# Side-chain preferences at a nanobody–aldolase interface

A loop aspartate, engaged through both its backbone and its charged side chain, distinguished the site studied on 2-dehydro-3-deoxy-6-phosphogalactonate aldolase from Pseudomonadota. The binder was a 119-residue nanobody. All structures and effects on binding described here were computed predictions, not laboratory measurements.

Target sequence: MTPDEALAHVGAVIDAGFDAVEIPLNSPQWEKSIPAIVDAYGDKALIGAGTVLKPEQVDTLARMGCQLIVTPNIHSEVIRRAVGYGMTVCPGCATATEAFTAIDAGAQALKIFPSSAFGPQYIKALKAVLPQDIPVFAVGGVTPENLAQWIDAGCAGAGLGSDLYRAGQ

Starting nanobody: EVQLVESGGGVVQPGGSLRLSCAASGFDLSVSAMSWVRQAPGKGPEWVSRIGPFFDGTYYADSVKGRFTISRDNSKNTLYLQMNSLRPEDTALYYCARWHPFREPDLSSSQGTLVTVSS

Co-folded model of the target and the binder:
């Protein structure tokens, strides 16, 4: 997405009722898009960056006013850096060891990806050993039609594409 | 226009409790990182607590850890600070502010709420 396309996309997503949106760092001109989106929509939605792989990218995003960091993997220094800036971090994991590694680094939430490969019963079992105060989001294969299954399994919400849904909305 | 209105301060004995409120308007509290900052007489501002957006991650200054609890009610767009086991050194004017990693808190947008802890 170009900067103009990203602005229009975020506007449409907010109008649809989502309260968190991520811009992937592999998108064209993200250095222009993210500050513009923060300026236009930062009072109405949580603006984040996705595919954040390196700690120095966190430094840059913090200066831009980005407040959400979403990663595809567990990289402890990315998590620690983001937490140190007061950002919200939702790192991607699949297993209990990955989840505890992220929590030890300071993650405030987890995404289980790809959730459809494991199913809602897996998330329920995983949550039984995780701290109760860590929200878990189902990502990958989640649709409006199956969303309720994930919420019933104990997810705090879900990722629908690059958009984050919170339960109770 | 962004507005923050603090309330709930007062005079309390050492060991007492107070709950401060911060009513926000002009922005969605649930998507903003928020902080409490206090300023004791004759001193500069001191950070007290912070709550992260969305997932409500909380952080505290060492001087208040275990005694103070930051929270918010998104349905009322209101931030709270529960203060327990109050000490005379907690006496200060308390402000809420939007928090940013590289910006000083803007305390000029509100009056604060005064907490006085004395016997």
């Amino acid at each position: 997405m170009t900067p103009d396309e990203a602005l229009a996309h975020v506007g449409a997503v907010i109008d649809a009722g989502f309260d968190a949106v991520e811009i992937p760092l592999n998108s064209p001109q993200w250095e222009k898009s993210i500050p513009a989106i923060v300026d236009a929509y930062g009072d109405k939605a949580l603006i984040g960056a996705g595919t954040v792989l390196k700690p120095e990218q966190v430094d840059t995003l913090a200066r831009m006013g980005c407040q959400l960091i979403v990663t595809p993997n567990i990289h402890s220094e990315v998590i620690r850096r983001a937490v140190g800036y007061g950002m919200t971090v939702c790192p991607g994991c699949a297993t209990a060891t990955e989840a505890f590694t992220a929590i030890d680094a300071g993650a405030q939430a987890l995404k289980i990806f790809p959730s459809s490969a494991f199913g809602p019963q897996y998330i329920k079992a995983l949550k039984a050993v995780l701290p109760q105060d860590i929200p878990v989001f189902a990502v990958g294969g989640v649709t409006p039609e199956n969303l309720a299954q994930w919420i019933d399994a104990g997810c705090a919400g879900a990722g629908l594409g690059s958009d984050l849904y919170r339960a109770g909305q | 226009e962004v507005q923050l209105v603090e309330s709930g301060g007062g005079v309390v004995q050492p060991g007492g409790s107070l709950r401060l409120s911060c009513a926000a308007s002009g922005f969605d509290l649930s998507v903003s990182a928020m902080s409490w900052v206090r300023q004791a007489p004759g001193k500069g501002p001191e950070w007290v607590s912070r709550i992260g957006p969305f997932f409500d991650g909380t952080y505290y200054a060492d001087s208040v850890k275990g005694r103070f609890t930051i929270s918010r009610d998104n349905s009322k767009n209101t931030l709270y600070l529960q203060m327990n086991s109050l000490r005379p050194e907690d006496t200060a004017l308390y402000y809420c502010a939007r928090w940013h990693p590289f910006r000083e808190p803007d305390l000029s947008s509100s009056q604060g709420t005064l907490v006085t802890v004395s016997s």

Residues were numbered sequentially along each chain, without an antibody scheme. Initially, binder F27, D28 and R98 met that aspartate, target D43. Binder P53, F54 and F55 covered strands bearing target L46, T88 and F137, while binder W99, P101 and F102 gathered around the target's helical Y85. Each mutant was built on the current lead and replaced it only if it ranked higher.

## R50->G

Binder R50, which only grazed target G86, was reduced to glycine. The mutant ranked far lower and could not be placed confidently on the target. So slight a contact did not explain the loss, although removing a whole side chain may have loosened the nanobody's own structure.

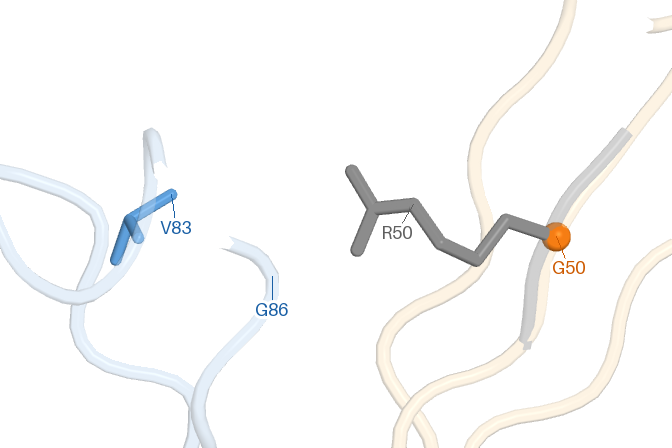
R50->G is overlaid on the earlier pose near target V83 and G86, with the old side chain gray, the new residue orange and the target's residues blue. In every panel, a dashed line is a polar contact in that particular model; the discussion ignores those that don't recur across predictions.

## P53->L

Leucine replaced binder P53, which rested on target L46 and hydrogen-bonded through its backbone to target T88. Predicted binding was weaker, and no reliable pose emerged. Proline's compact ring probably held the loop in a shape suited to these strand residues.

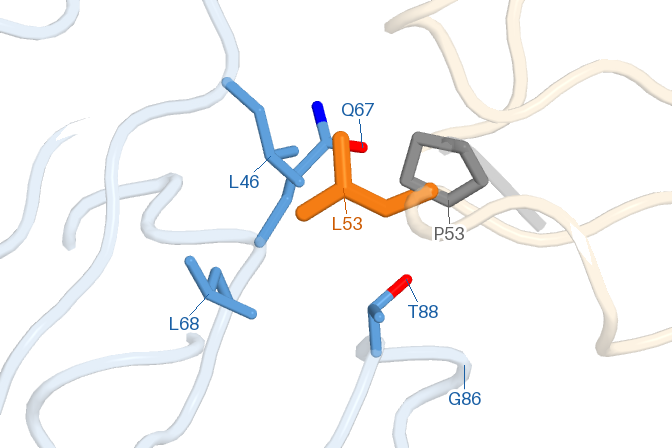
P53->L is overlaid on the earlier pose beside target L46, Q67 and T88.

## D28->E

Binder D28, whose backbone hydrogen-bonded to that of target D43, was lengthened to glutamate. This edit was predicted to stabilize the complex and was carried forward. E28 kept the backbone bond and also lay against target K44, suggesting that the extra methylene helped it reach the lysine.

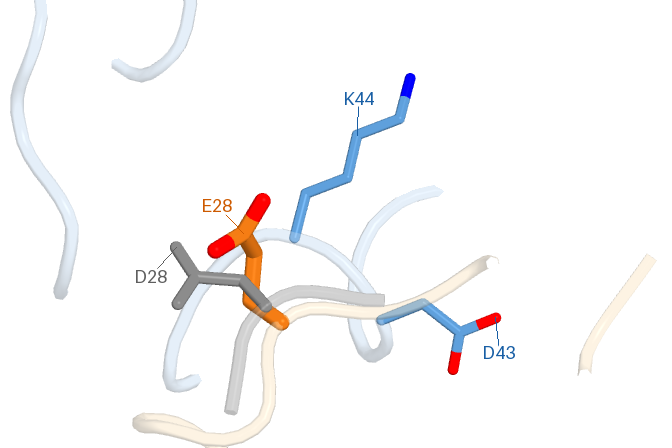
D28->E is shown with target D43 and K44.

## V31->S

Serine took the place of binder V31, which contacted target A45 and L46 and made a backbone hydrogen bond to target Q67. The mutant came out far behind in the prediction, with its placement uncertain. A small, polar serine presumably could not cover the nonpolar surface that valine had occupied.

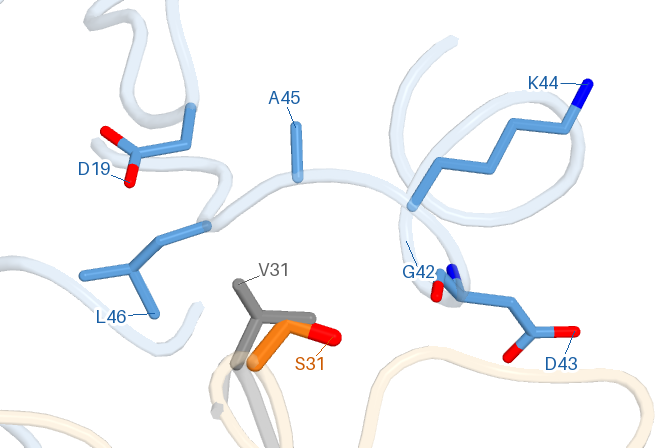
V31->S is superimposed on the earlier pose near target D43, A45 and L46.

## V31->I and F55->E

Binder V31, on target A45 and L46, became isoleucine, while binder F55, on target T88, A109, P135 and F137, became glutamate. The pair was predicted to bind far worse and gave no dependable pose. Placing a charge in a largely hydrophobic patch was a plausible cause, but neither edit was tested alone.

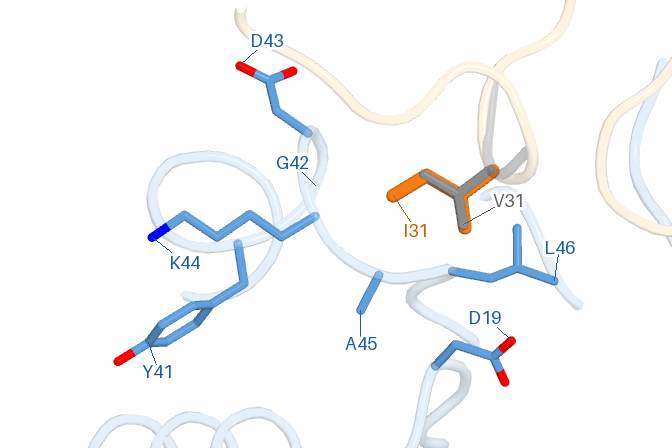
V31->I is laid onto the earlier pose beside target K44, A45 and L46.

## S32->R

Binder S32, in marginal contact with target Q67, was changed to arginine. The mutant ranked higher and became the current lead, now carrying E28 and R32. The arginine formed a salt bridge with target D43, and binder V31 also gained contact with that aspartate. The long, positive side chain probably supplied a charge pairing that serine could not.

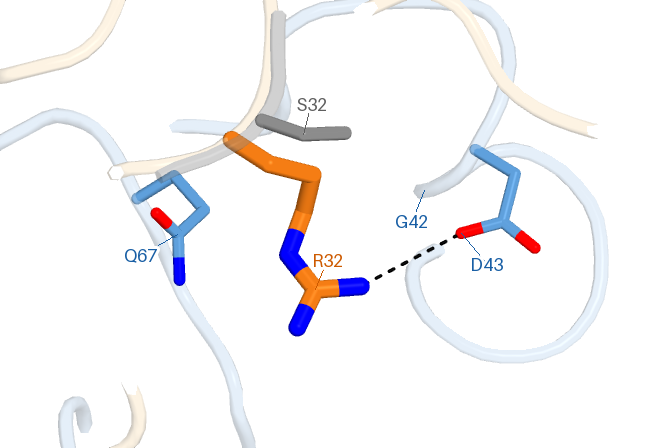
S32->R is shown with target G42, D43 and Q67.

## R98->N and P101->Y

Asparagine replaced binder R98, a salt-bridge partner of target D43, and tyrosine replaced binder P101, which lay against target Y85. Together they were predicted to destabilize the complex. N98 made no consistent target contact, whereas Y101 touched target G84 and Y85. Binder W99 gained packing against target Y85 and G86 as binder A33 lost its contact with G86. Losing the salt bridge may have outweighed the added packing, though the edits were not separated.

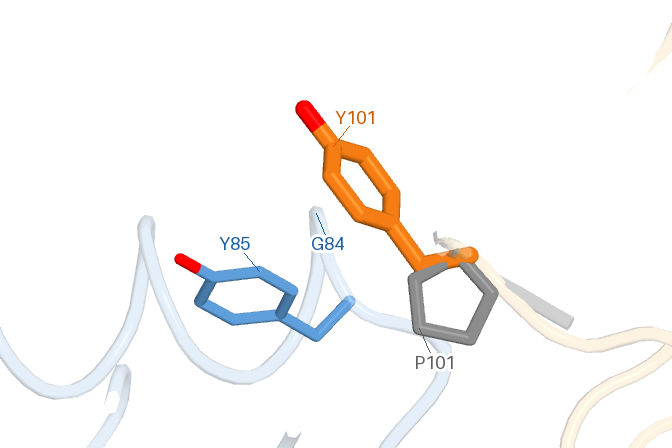
P101->Y appears beside target G84 and Y85.

## V31->F

Binder V31, now nestled against target D43, A45 and L46, was enlarged to phenylalanine. This mutant ranked lower. F31 retained A45 and L46 but exchanged D43 for target K44, while binder E28 lost K44 and binder A33 lost target G86. The ring apparently fitted only at its neighbours' expense.

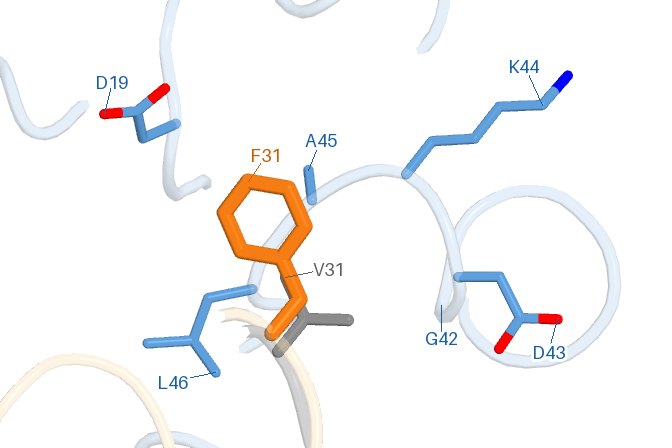
V31->F is shown among target D43, K44, A45 and L46.

## P53->L in the E28 and R32 background

Leucine was again substituted for binder P53, which in this lead touched target L46 and T88 and kept its backbone bond to T88. Predicted binding was far weaker, and no confident arrangement was found. Losses in both backgrounds supported a need for proline's shape or rigidity.

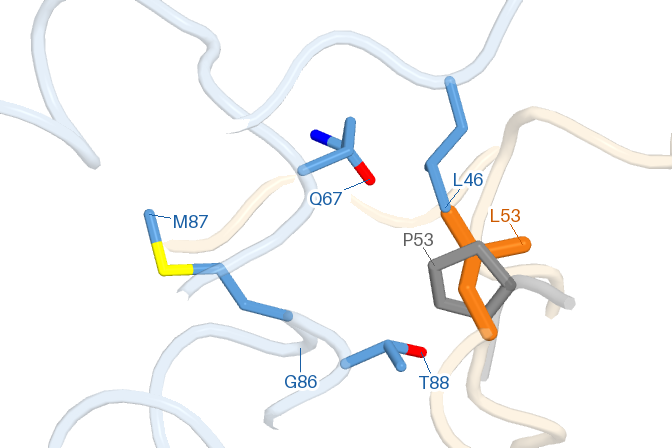
P53->L is overlaid on the earlier pose near target L46, M87 and T88.

## F54->N

Binder F54, whose ring lay among target D19, A20, L46 and R166, became asparagine. The edit was predicted to destabilize the complex greatly, leaving the pose unresolved. A short amide probably could not replace the broad nonpolar face presented to A20 and L46.

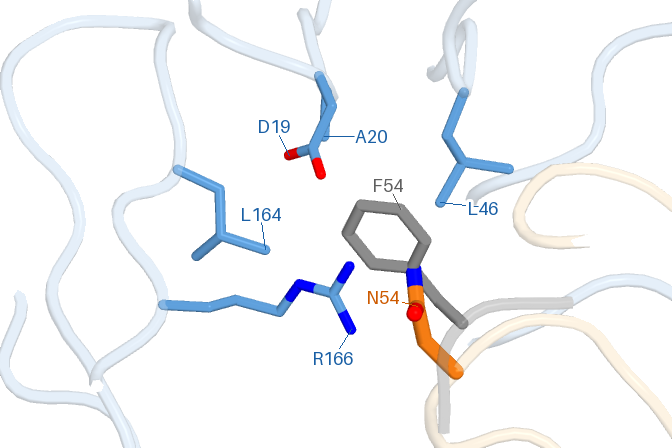
F54->N is superimposed on the earlier pose among target D19, A20, L46 and R166.

## F54->E

The same binder ring, spanning target D19, A20, L46 and R166, was next replaced with glutamate. The mutant ranked far lower and lacked a trustworthy pose. Although glutamate could in principle pair with R166, it would also approach the acidic D19 and give up the aromatic packing. Both substitutions pointed to a preference for hydrophobic bulk.

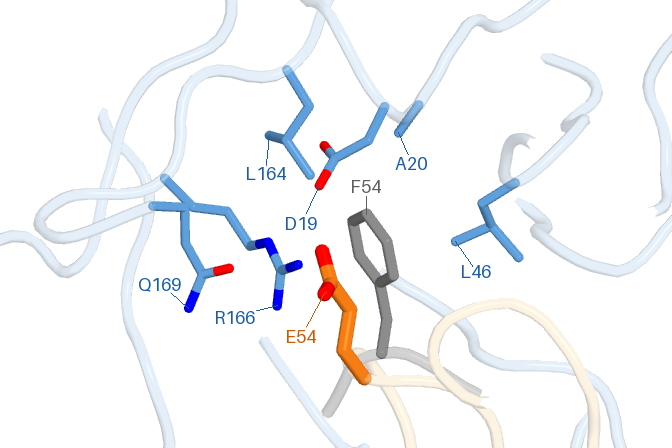
F54->E is laid onto the earlier pose near target D19, L46, L164 and R166.

## F55->Q and G57->H

Glutamine replaced binder F55, which covered target T88, A109, P135 and F137, and histidine replaced binder G57, which just brushed target Q108. In the prediction this pair fell far behind, without a settled placement. Lost aromatic packing, crowding at the former glycine, or both could have been responsible.

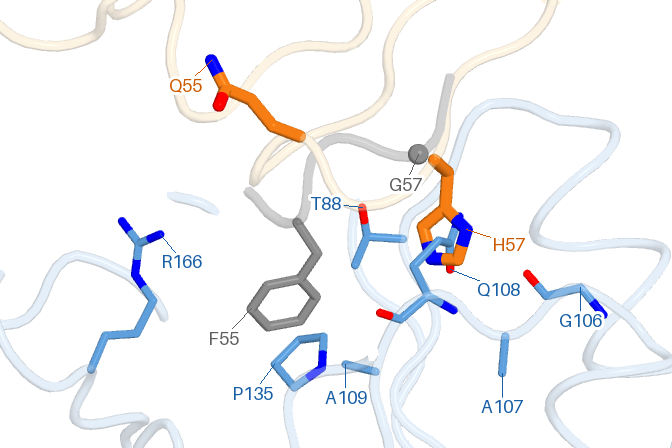
F55->Q and G57->H are overlaid on the earlier pose beside target T88, Q108, A109 and P135.

## F102->L

Binder F102, seated on the target's helical residues A62, R63 and Y85, was changed to leucine. The mutant was predicted to bind worse. L102 kept the same partners, but contacts shifted elsewhere. Binder V31 gained target K44, and binder R50 moved its hydrogen bond from the backbone of target V83 to that of G86. Binder D56 replaced P53 in hydrogen-bonding to target T88, and binder A33 lost target G86. The smaller side chain may have filled the site less well and let the nanobody shift.

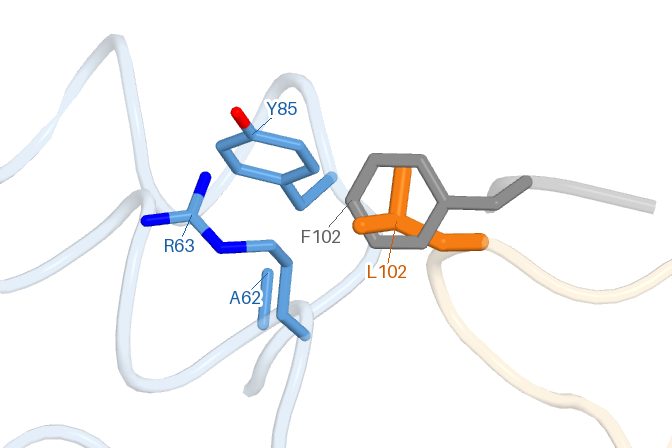
F102->L is shown against target A62, R63 and Y85.

## V31->W

Tryptophan was introduced at binder V31, which contacted target D43, A45 and L46. Predicted binding weakened sharply, and the complex could not be modelled confidently. The indole was probably too large, consistent with the milder penalty for phenylalanine.

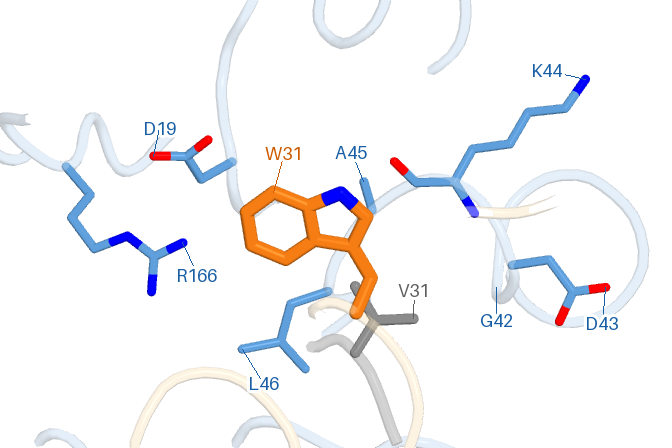
V31->W appears with target D43, A45, L46 and R166.

## F55->Y

Binder F55, lying over target T88, A109, P135 and F137, gained a hydroxyl by becoming tyrosine. Despite the small chemical change, the mutant ranked far lower, with no reliable pose. The patch may have lacked room or a hydrogen-bond partner for the hydroxyl. An aversion to polar groups would also fit the paired mutants containing E55 and Q55.

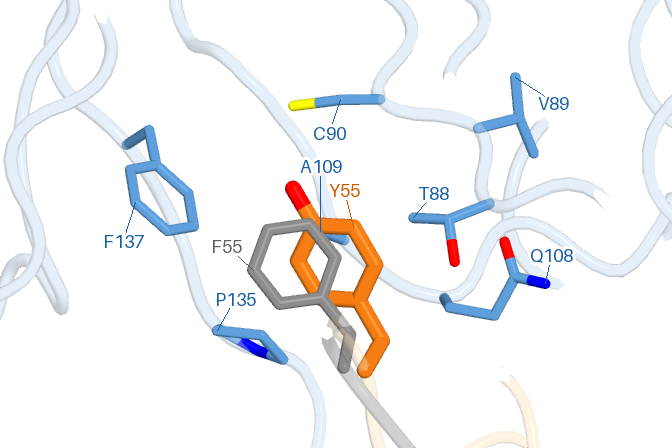
F55->Y is superimposed on the earlier pose among target T88, A109, P135 and F137.

## E28->I and R50->L

Isoleucine replaced binder E28, which touched target K44 and shared a backbone bond with target D43. Leucine replaced binder R50, by then hydrogen-bonded to the backbone of target V83. The mutant came out ahead in the prediction, and both edits entered the current lead.

I28 preserved the glutamate's contacts, so these did not require a negative charge. L50 only skimmed target G86, and binder A33 lost its contact there. The contacts did not explain the gain, and neither edit could be credited alone. Unlike glycine, leucine may have kept enough bulk at position 50 to support the nanobody's binding face.

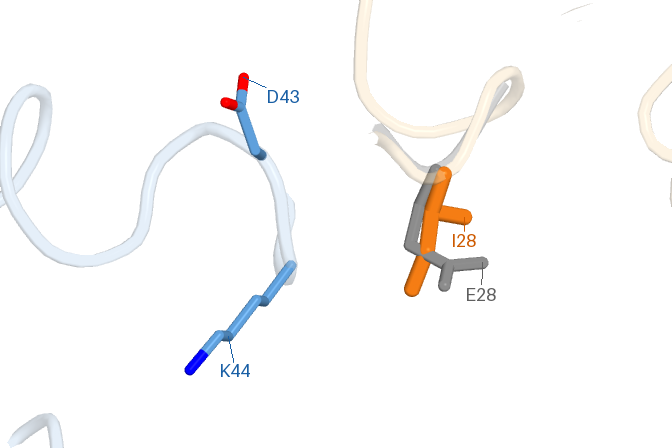
E28->I is shown beside target D43 and K44.

## V31->M and Y59->F

Binder V31, against target D43, K44, A45 and L46, became methionine. Binder Y59, which touched target V83 and hydrogen-bonded to target Q108, became phenylalanine. The combination was predicted to bind far worse. M31 kept A45 and L46 but traded D43 and K44 for target D19, while F59 retained V83 and lost the Q108 bond. Binder F54 gained a backbone hydrogen bond to target R166. Either the longer side chain or the missing hydroxyl could have contributed to the decline.

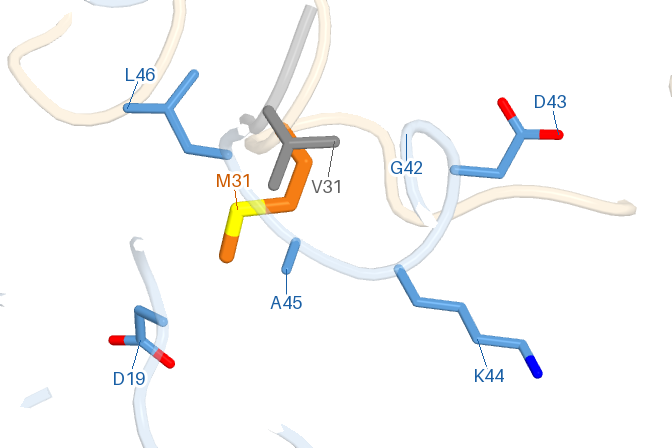
V31->M is shown among target D19, D43, K44, A45 and L46.

## The resulting design and the preferences of the site

The best design overall carried D28->I (by way of glutamate), S32->R and R50->L. It ranked far higher than the starting nanobody, and its interface was predicted with moderate confidence.

Final nanobody: EVQLVESGGGVVQPGGSLRLSCAASGFILSVRAMSWVRQAPGKGPEWVSLIGPFFDGTYYADSVKGRFTISRDNSKNTLYLQMNSLRPEDTALYYCARWHPFREPDLSSSQGTLVTVSS

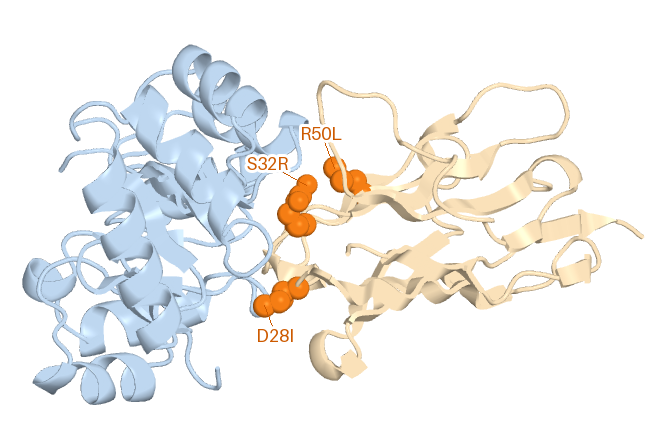
The whole final complex is shown with the target pale blue, the binder pale orange and the side chains that differ from the start as orange spheres.

Around target D43, the predictions favored salt bridges from binder R32 and R98, with the clearer evidence for R32. Position 28 contributed a backbone bond and suited a side chain that reached target K44. Across the target's strands, the preferred binder residues were nonpolar and closely fitted: valine at 31, proline at 53, and phenylalanine at 54 and 55. Phenylalanine was also preferred to leucine at 102, beside target Y85. The value of binder Y59's bond to target Q108, like that of leucine at 50, was examined only in a paired edit.

The predictions argued against glycine at binder position 50, leucine at 53, serine or large rings at 31, and polar or charged groups at 54 and 55, including even the hydroxyl of a tyrosine at 55.